The binder covered a surface of a Pseudomonadota ferredoxin made mostly of loops, with a short helical stretch, where acidic side chains lay among hydrophobic and aromatic ones. All structures and binding effects described here were computed from modelled interfaces rather than measured.

Target sequence: MNTTDLTQTPIAADGRFEVQLQKSGQILQISKDQSILKALQDAGHDVPFSCSEGICGTCLTNVVAGTPDHWDSYLTPEEQAANTQMLICCSRSQTASLVLDL

Starting minibinder, 93 residues: SRILRKLRLFFSKVMNGDPEAFRLARELKEEIKRASDSELEGMLRLYKEFRAENVLKFRAMVASSPEAMEHGIAFQRVKPAVKREHRDRLAAQ

Backbone model:
Amino acid sequence: MNTTDLTQTPIAADGRFEVQLQKSGQILQISKDQSILKALQDAGHDVPFSCSEGICGTCLTNVVAGTPDHWDSYLTPEEQAANTQMLICCSRSQTASLVLDL
Amino acid sequence: SRILRKLRLFFSKVMNGDPEAFRLARELKEEIKRASDSELEGMLRLYKEFRAENVLKFRAMVASSPEAMEHGIAFQRVKPAVKREHRDRLAAQ
Repeated sequence: MNTTDLTQTPIAADGRFEVQLQKSGQILQISKDQSILKALQDAGHDVPFSCSEGICGTCLTNVVAGTPDHWDSYLTPEEQAANTQMLICCSRSQTASLVLDL
Repeated sequence: SRILRKLRLFFSKVMNGDPEAFRLARELKEEIKRASDSELEGMLRLYKEFRAENVLKFRAMVASSPEAMEHGIAFQRVKPAVKREHRDRLAAQ
């Protein structure tokens, strides 16, 4: 579990992390200054969004594995602590990889 | 401190839909650049406290109209300015 499982590995010091799309198997590299939403759009994925600021909930996405770094003002403290959902327009990762239900 | 009192006032103006919130947001963004480390930490604490108590009311407010959405955006844009400034200073230490 702890040798190559990037969803249980802390994020690299440079702030980059991976996002794996569970349904397609695609892996995206997320740069320090790039949102998950932007990376998905640049890769040609049509994902829901509206405010892009973390307040409206439109970009809410299920998390299959890994630990989000929540920056939103939409989820309750309990919903954030559960780490089963995140707002991909603003939130990042505490782990080297996230697996999203996309 | 004055910046913390201003941030509390800003939260109140946002929740009440008061257009003064937009002036306070602009002022806060400039004042963050000159705030002390303890003031930045205090601002982050105030955001955490606000969310713990008010997130459902905030969610309902931002969904209620386009004008309320604009207040919510102003609220959320000040927060990353505080987080980024605080993070950048810690990295420089």

The binder's third helix lay against target Ile55 and the stretch from Ser73 to Gln80, while its fourth met target Glu53, Ile55, Trp71 and Ser73. Each step was made on the best design so far and compared with it.

## Step 1: position 59

Isoleucine was put in place of Arg59, a third-helix residue that packed against target Tyr74, hydrogen-bonded to its backbone and formed a salt bridge with target Glu79. Predicted binding regressed, and the substitution was dropped. No reliable pose emerged, but isoleucine's side chain could have made neither polar contact.

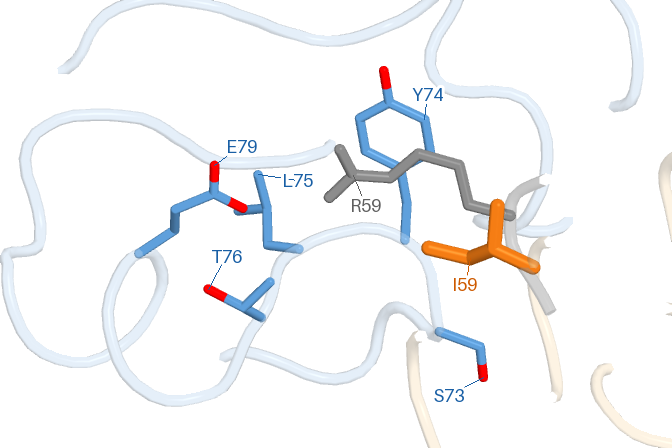
Isoleucine in place of Arg59 near target Tyr74 and Glu79, with the old side chain gray, the new one orange and target residues blue. The close-ups each come from a single predicted structure, whose polar contacts are dashed; the discussion ignores those that don't recur across predictions.

## Step 2: positions 62 and 83

Arginine went in place of Val62, which touched target Ile55, and methionine in place of Lys83, which touched target Trp71. When they were introduced, predicted binding weakened, and neither was kept. The pose was uncertain, though a charge beside hydrophobic Ile55 may have been unfavorable.

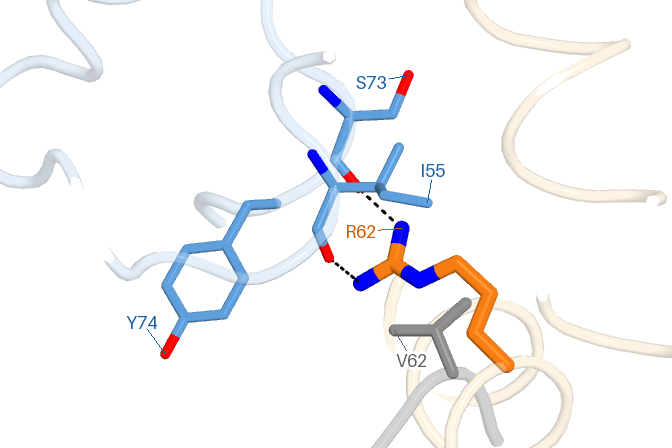
Arginine in place of Val62, near target Ile55 and Tyr74.

## Step 3: positions 62 and 72

Methionine went in place of Val62, which rested on target Ile55, and asparagine in place of Gly72, which grazed it. The effect was a large reduction in predicted binding, and both were discarded. The binder could not be placed reliably; either larger side chain may have crowded Ile55.

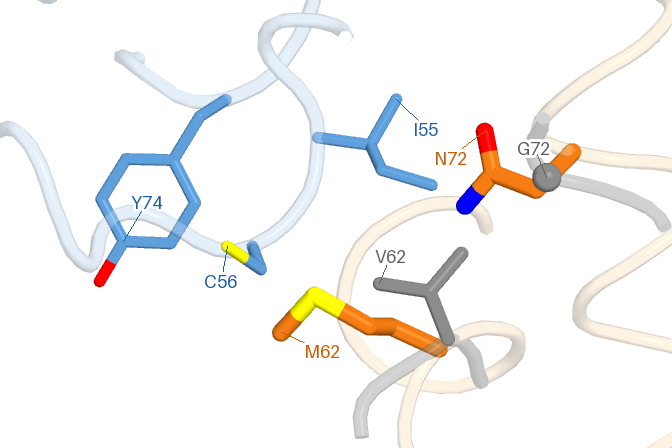
Methionine in place of Val62 and asparagine in place of Gly72, near target Ile55.

## Step 4: positions 38 and 74

Glutamate in place of Ser38 and serine in place of Ala74 altered positions without consistent target contacts. The model indicated a much weaker interface, and the pair was dropped. No dependable pose resulted, and the contacts did not explain the loss.

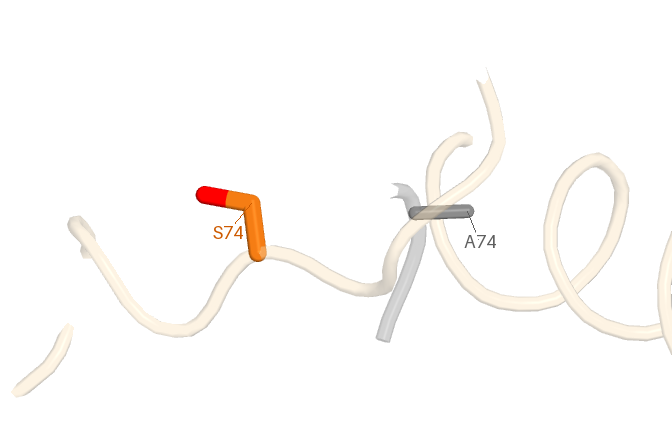
Serine in place of Ala74, overlaid on the earlier pose, with no target residue close enough to draw.

## Step 5: position 80

Lysine went in place of Pro80, a fourth-helix residue that only brushed target Trp71. When this was modelled, the complex was greatly stabilized, and the substitution was kept. Lys80 packed against Trp71 and formed a salt bridge with target Glu53. Elsewhere, binder Lys79 gained a hydrogen bond to target Ser73, and binder Asp88 a salt bridge to target Lys32. Removing proline may also have let the helix seat better.

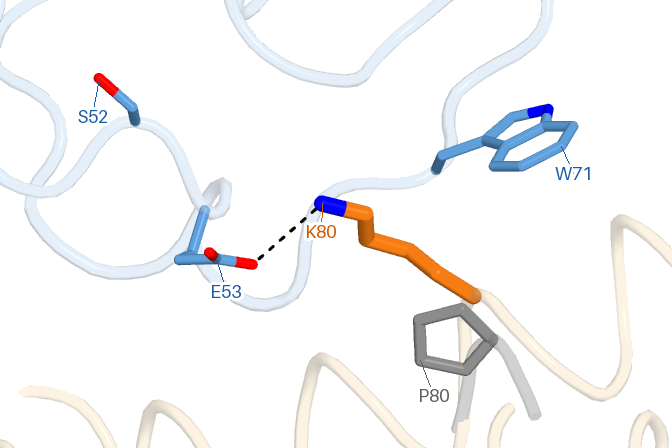
Lysine in place of Pro80, near target Glu53 and Trp71.

## Step 6: positions 80 and 91

Methionine went in place of Lys80, the partner of target Glu53 and Trp71, and leucine in place of Ala91, which grazed target Ala13. Predicted binding improved, and both were carried forward. Met80 lost the salt bridge but lay against target Trp71 and Cys90. Leu91, near the binder's end, reached target Asp14, Gly15 and Lys32, plausibly burying more surface.

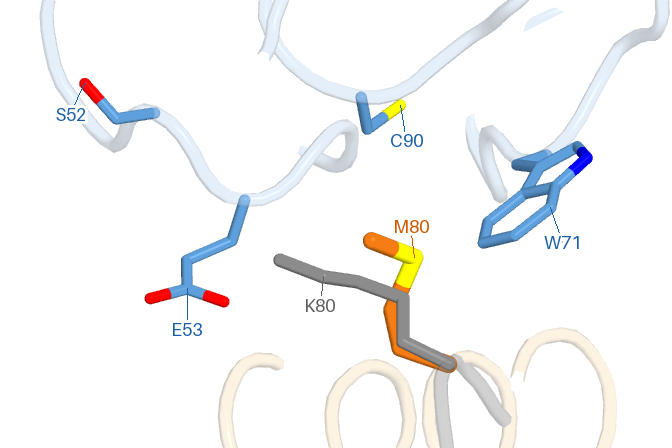
Methionine in place of Lys80, near target Glu53, Trp71 and Cys90.

## Step 7: position 80

Lysine returned in place of Met80, which touched target Trp71 and Cys90. This left predicted binding essentially unchanged, and methionine stayed. The restored salt bridge to target Glu53 apparently balanced the lost packing, which suggested that Leu91 had supplied the previous gain.

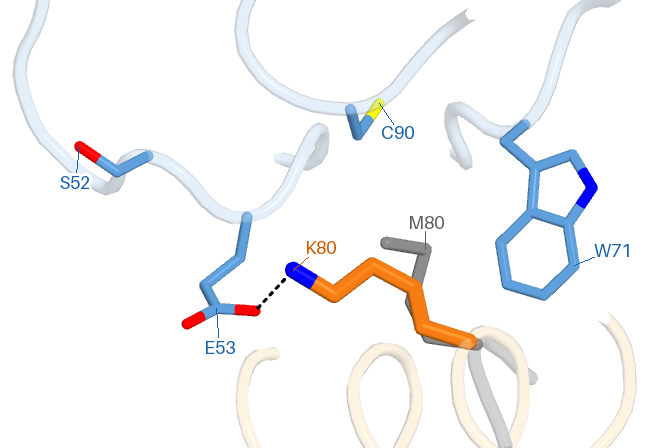
Lysine in place of Met80, near target Glu53, Trp71 and Cys90.

## Step 8: positions 51 and 80

Glutamine went in place of Arg51, which packed against and hydrogen-bonded to target Gln80, and lysine in place of Met80, which touched target Trp71 and Cys90. The predicted effect was an improvement, and both were kept. Gln51 hydrogen-bonded to the backbone of target Asp72 and Leu75, while Lys80 engaged target Glu53 and Trp71. Since lysine alone had been neutral, glutamine's hold on the loop probably explained the gain.

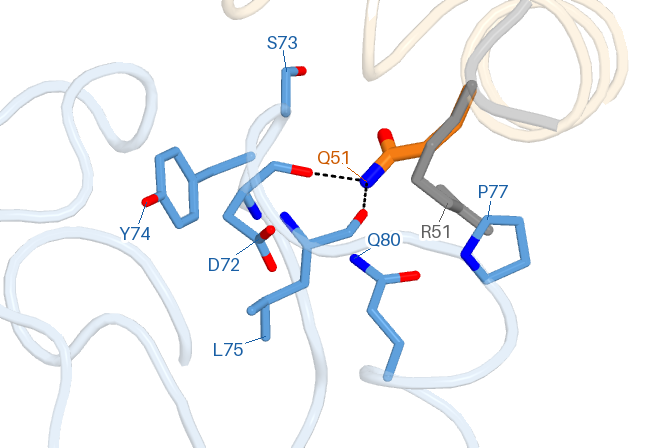
Glutamine in place of Arg51, near target Asp72, Leu75 and Gln80.

## Step 9: position 55

Histidine went in place of Val55, which nestled against target Tyr74, Leu75 and Thr76. The model indicated a much weaker interface, so valine stayed. His55 hydrogen-bonded to the Tyr74 backbone, but binder Gln51 lost its bond to target Asp72, and binder Phe58 left target Ser73. The larger ring probably disturbed a close fit.

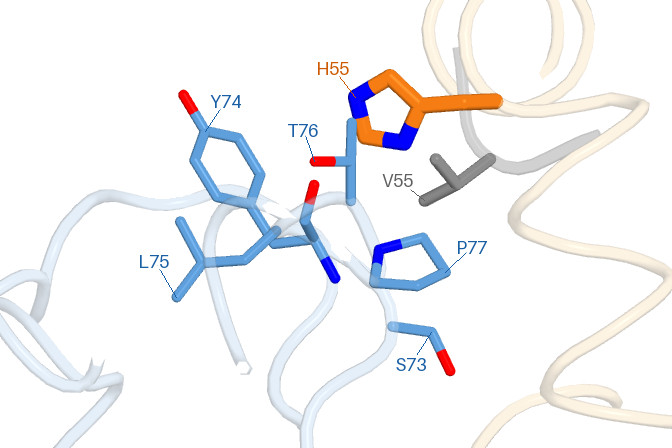
Histidine in place of Val55, near target Tyr74, Leu75 and Thr76.

## Step 10: position 59

Tyrosine went in place of Arg59, the partner of target Tyr74 and Glu79. The modelled complex was strongly destabilized, and arginine stayed. Tyr59 still packed against Tyr74 but lacked the backbone hydrogen bond and salt bridge, and neighboring contacts loosened. As with isoleucine, packing seemed unable to replace arginine's polar interactions.

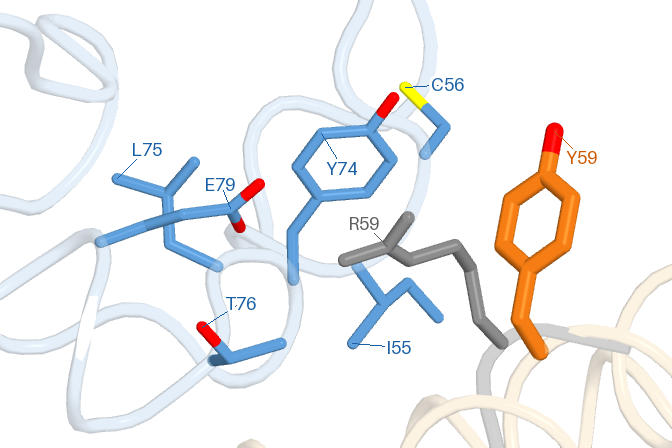
Tyrosine in place of Arg59, near target Tyr74 and Glu79.

## Step 11: position 52

Serine went in place of Ala52, which scarcely reached target Pro77. The prediction showed no real change from the best design so far, and alanine stayed. Serine's contact was equally marginal, so its hydroxyl probably had little to offer.

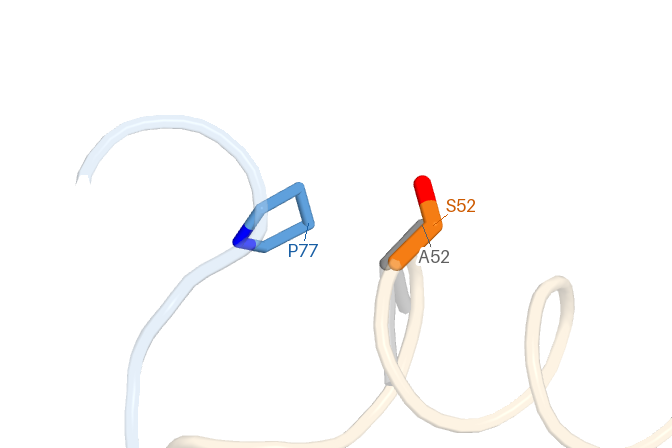
Serine in place of Ala52, near target Pro77.

## Step 12: positions 51 and 91

Tyrosine went in place of Gln51, which bonded to the backbone of target Asp72 and Leu75, and alanine in place of Leu91, which covered target Asp14, Gly15 and Lys32. When they were introduced, predicted binding weakened sharply, and both were dropped. Tyr51 bonded to the backbone of target Tyr74 and Leu75, while Ala91 hardly reached the target. Losing leucine's packing probably contributed, although the effects were not separated.

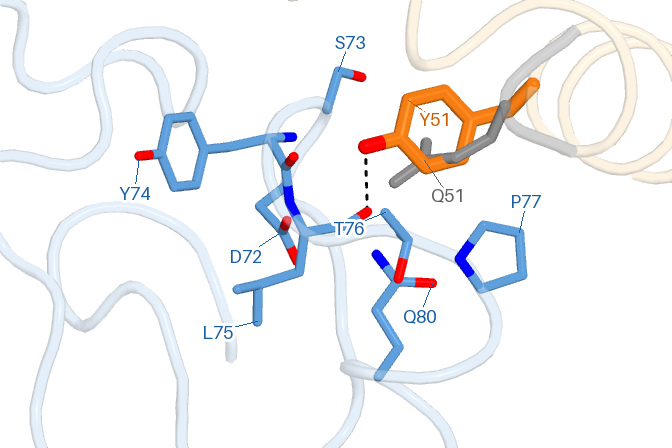
Tyrosine in place of Gln51, near target Asp72, Tyr74 and Leu75.

## Step 13: positions 51 and 87

Methionine went in place of Gln51, the partner of target Asp72 and Leu75, and phenylalanine in place of Arg87. That arginine paired with target Asp33 and bonded to the backbone of target Lys32, though close to the positive charges of target Lys32 and Arg92. The effect was a reduction in predicted binding, and neither was kept. Met51 merely packed against target Ser73, and Phe87 against target Gly15. Binder Arg84 took over Arg87's polar contacts, but binder Asp88 lost its salt bridge. Lost polar interactions at either site could have been responsible.

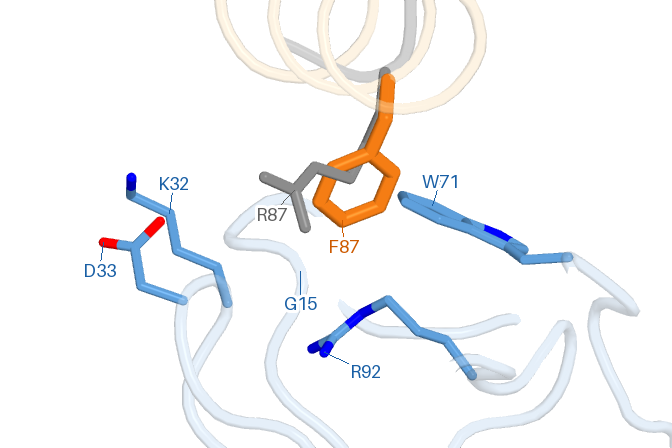
Phenylalanine in place of Arg87, near target Gly15, Lys32 and Asp33.

## Step 14: positions 55 and 58

Alanine went in place of Val55, which touched target Tyr74 through Thr76, and glutamate in place of Phe58, which lay on target Ile55 and Ser73. The model indicated a weaker interface, and both were discarded. Ala55 retained only Thr76 and Glu58 only Ile55, from which binder Met69 and Gln76 withdrew. Reduced hydrophobic packing and an added negative charge near an acidic surface were plausible causes.

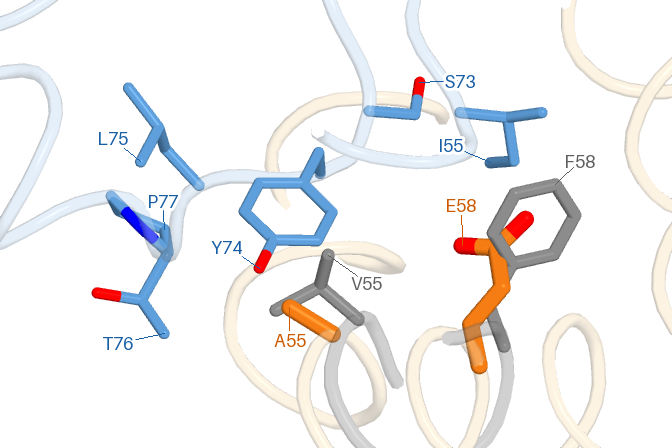
Alanine in place of Val55 and glutamate in place of Phe58, near target Ile55 and Thr76.

## Step 15: position 79

Threonine went in place of Lys79, which hydrogen-bonded to target Ser73 and the backbone of target Asp72. When this was modelled, the complex was destabilized, so lysine stayed. Thr79 only skimmed Ser73 and was probably too short to make either bond.

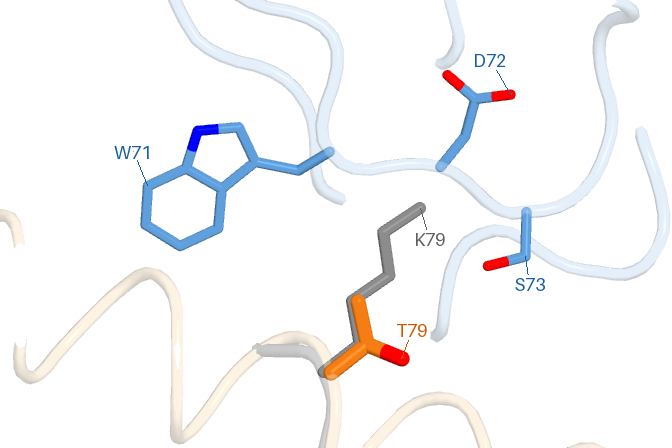
Threonine in place of Lys79, near target Asp72 and Ser73.

## Step 16: positions 76 and 77

Arginine went in place of Gln76, and methionine in place of Arg77. Gln76 had hydrogen-bonded to target Ser73 and the backbone of target Glu53 and Trp71, and touched target Ile55; Arg77 had formed a salt bridge with Glu53. Predicted binding regressed markedly, and both were dropped. Arg76 kept the backbone bonds but lost Ser73 and Ile55, while Met77 hardly met Glu53. Either a poorer fit or the missing salt bridge could have mattered.

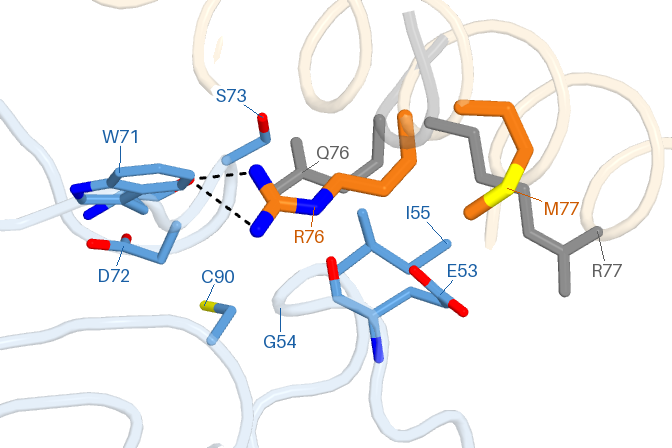
Arginine in place of Gln76 and methionine in place of Arg77, near target Glu53 and Trp71.

## Step 17: positions 75 and 83

Arginine went in place of Phe75, which grazed target Ser73, and leucine in place of Lys83, which paired with target Asp69 and lay on target Trp71. Together they left predicted binding essentially unchanged and were not kept. Arg75 remained peripheral and Leu83 preserved the Trp71 packing, suggesting that the Asp69 salt bridge was dispensable.

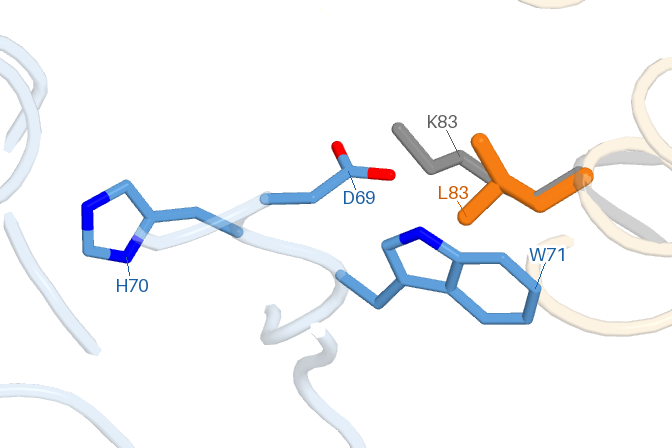
Leucine in place of Lys83, near target Asp69 and Trp71.

## Step 18: position 51

Histidine went in place of Gln51, which bonded to the backbone of target Asp72 and Leu75. The predicted effect was about neutral, and glutamine stayed. His51 kept the Leu75 bond and packed against target Ser73, Pro77 and Gln80, perhaps offsetting the lost Asp72 bond.

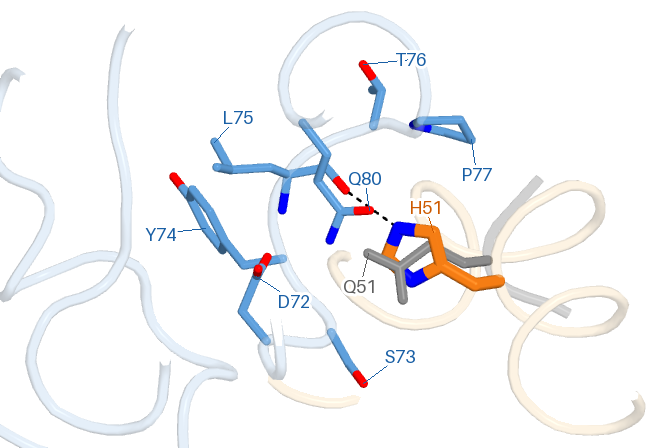
Histidine in place of Gln51, near target Ser73, Leu75 and Pro77.

## Step 19: positions 51 and 76

Lysine went in place of Gln51, the partner of target Asp72 and Leu75, and asparagine in place of Gln76, which contacted target Glu53, Ile55, Trp71 and Ser73. The model indicated a weaker interface, and neither was kept. Lys51 exchanged the backbone bonds for packing against target Pro77 and Gln80. The shorter Asn76 retained the hydrogen bonds but no longer packed against Glu53. Either loss might have accounted for the result.

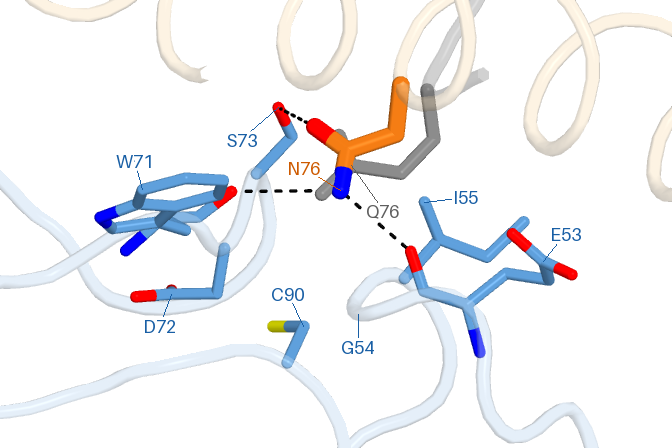
Asparagine in place of Gln76, near target Glu53, Ile55 and Ser73.

## The resulting design and the target's preferences

The best design overall came from step 8 and was predicted to bind far better than the start. It carried glutamine in place of Arg51, lysine in place of Pro80 and leucine in place of Ala91.

Final sequence: SRILRKLRLFFSKVMNGDPEAFRLARELKEEIKRASDSELEGMLRLYKEFQAENVLKFRAMVASSPEAMEHGIAFQRVKKAVKREHRDRLLAQ

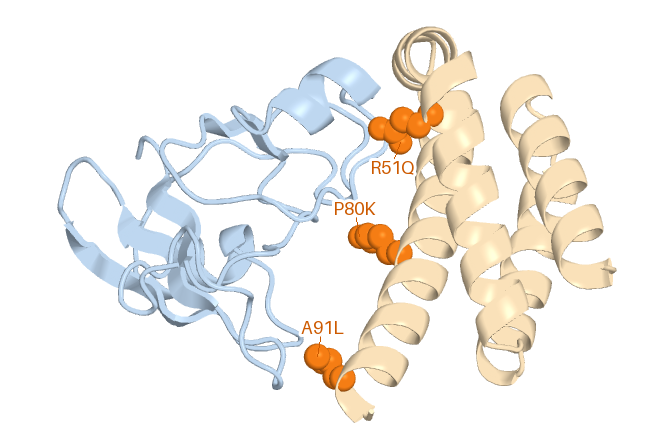
The final complex, with the target pale blue, the binder pale orange and side chains that differ from the start as orange spheres.

On the binder's third helix, the predictions favored glutamine or histidine at 51, hydrogen-bonding to the target's loop backbone. They also favored compact valine at 55 and arginine at 59, which joined target Tyr74 and Glu79. Hydrophobic residues at binder positions 58, 62 and 69 covered target Ile55, though none was tested alone.

On the fourth helix, they favored lysine at 79 to reach target Asp72 and Ser73, a long side chain such as lysine or methionine at 80 beside target Trp71, and leucine at 91 to extend the packing. Binder Gln76 and Arg77 at target Glu53, and binder Arg87 at target Asp33, appeared worth retaining, on the evidence of paired substitutions only.

The predictions argued against proline at 80, histidine at 55, a short side chain at 79 and trading Arg59's polar contacts for packing alone. More tentatively, they disfavored added charge or bulk around target Ile55.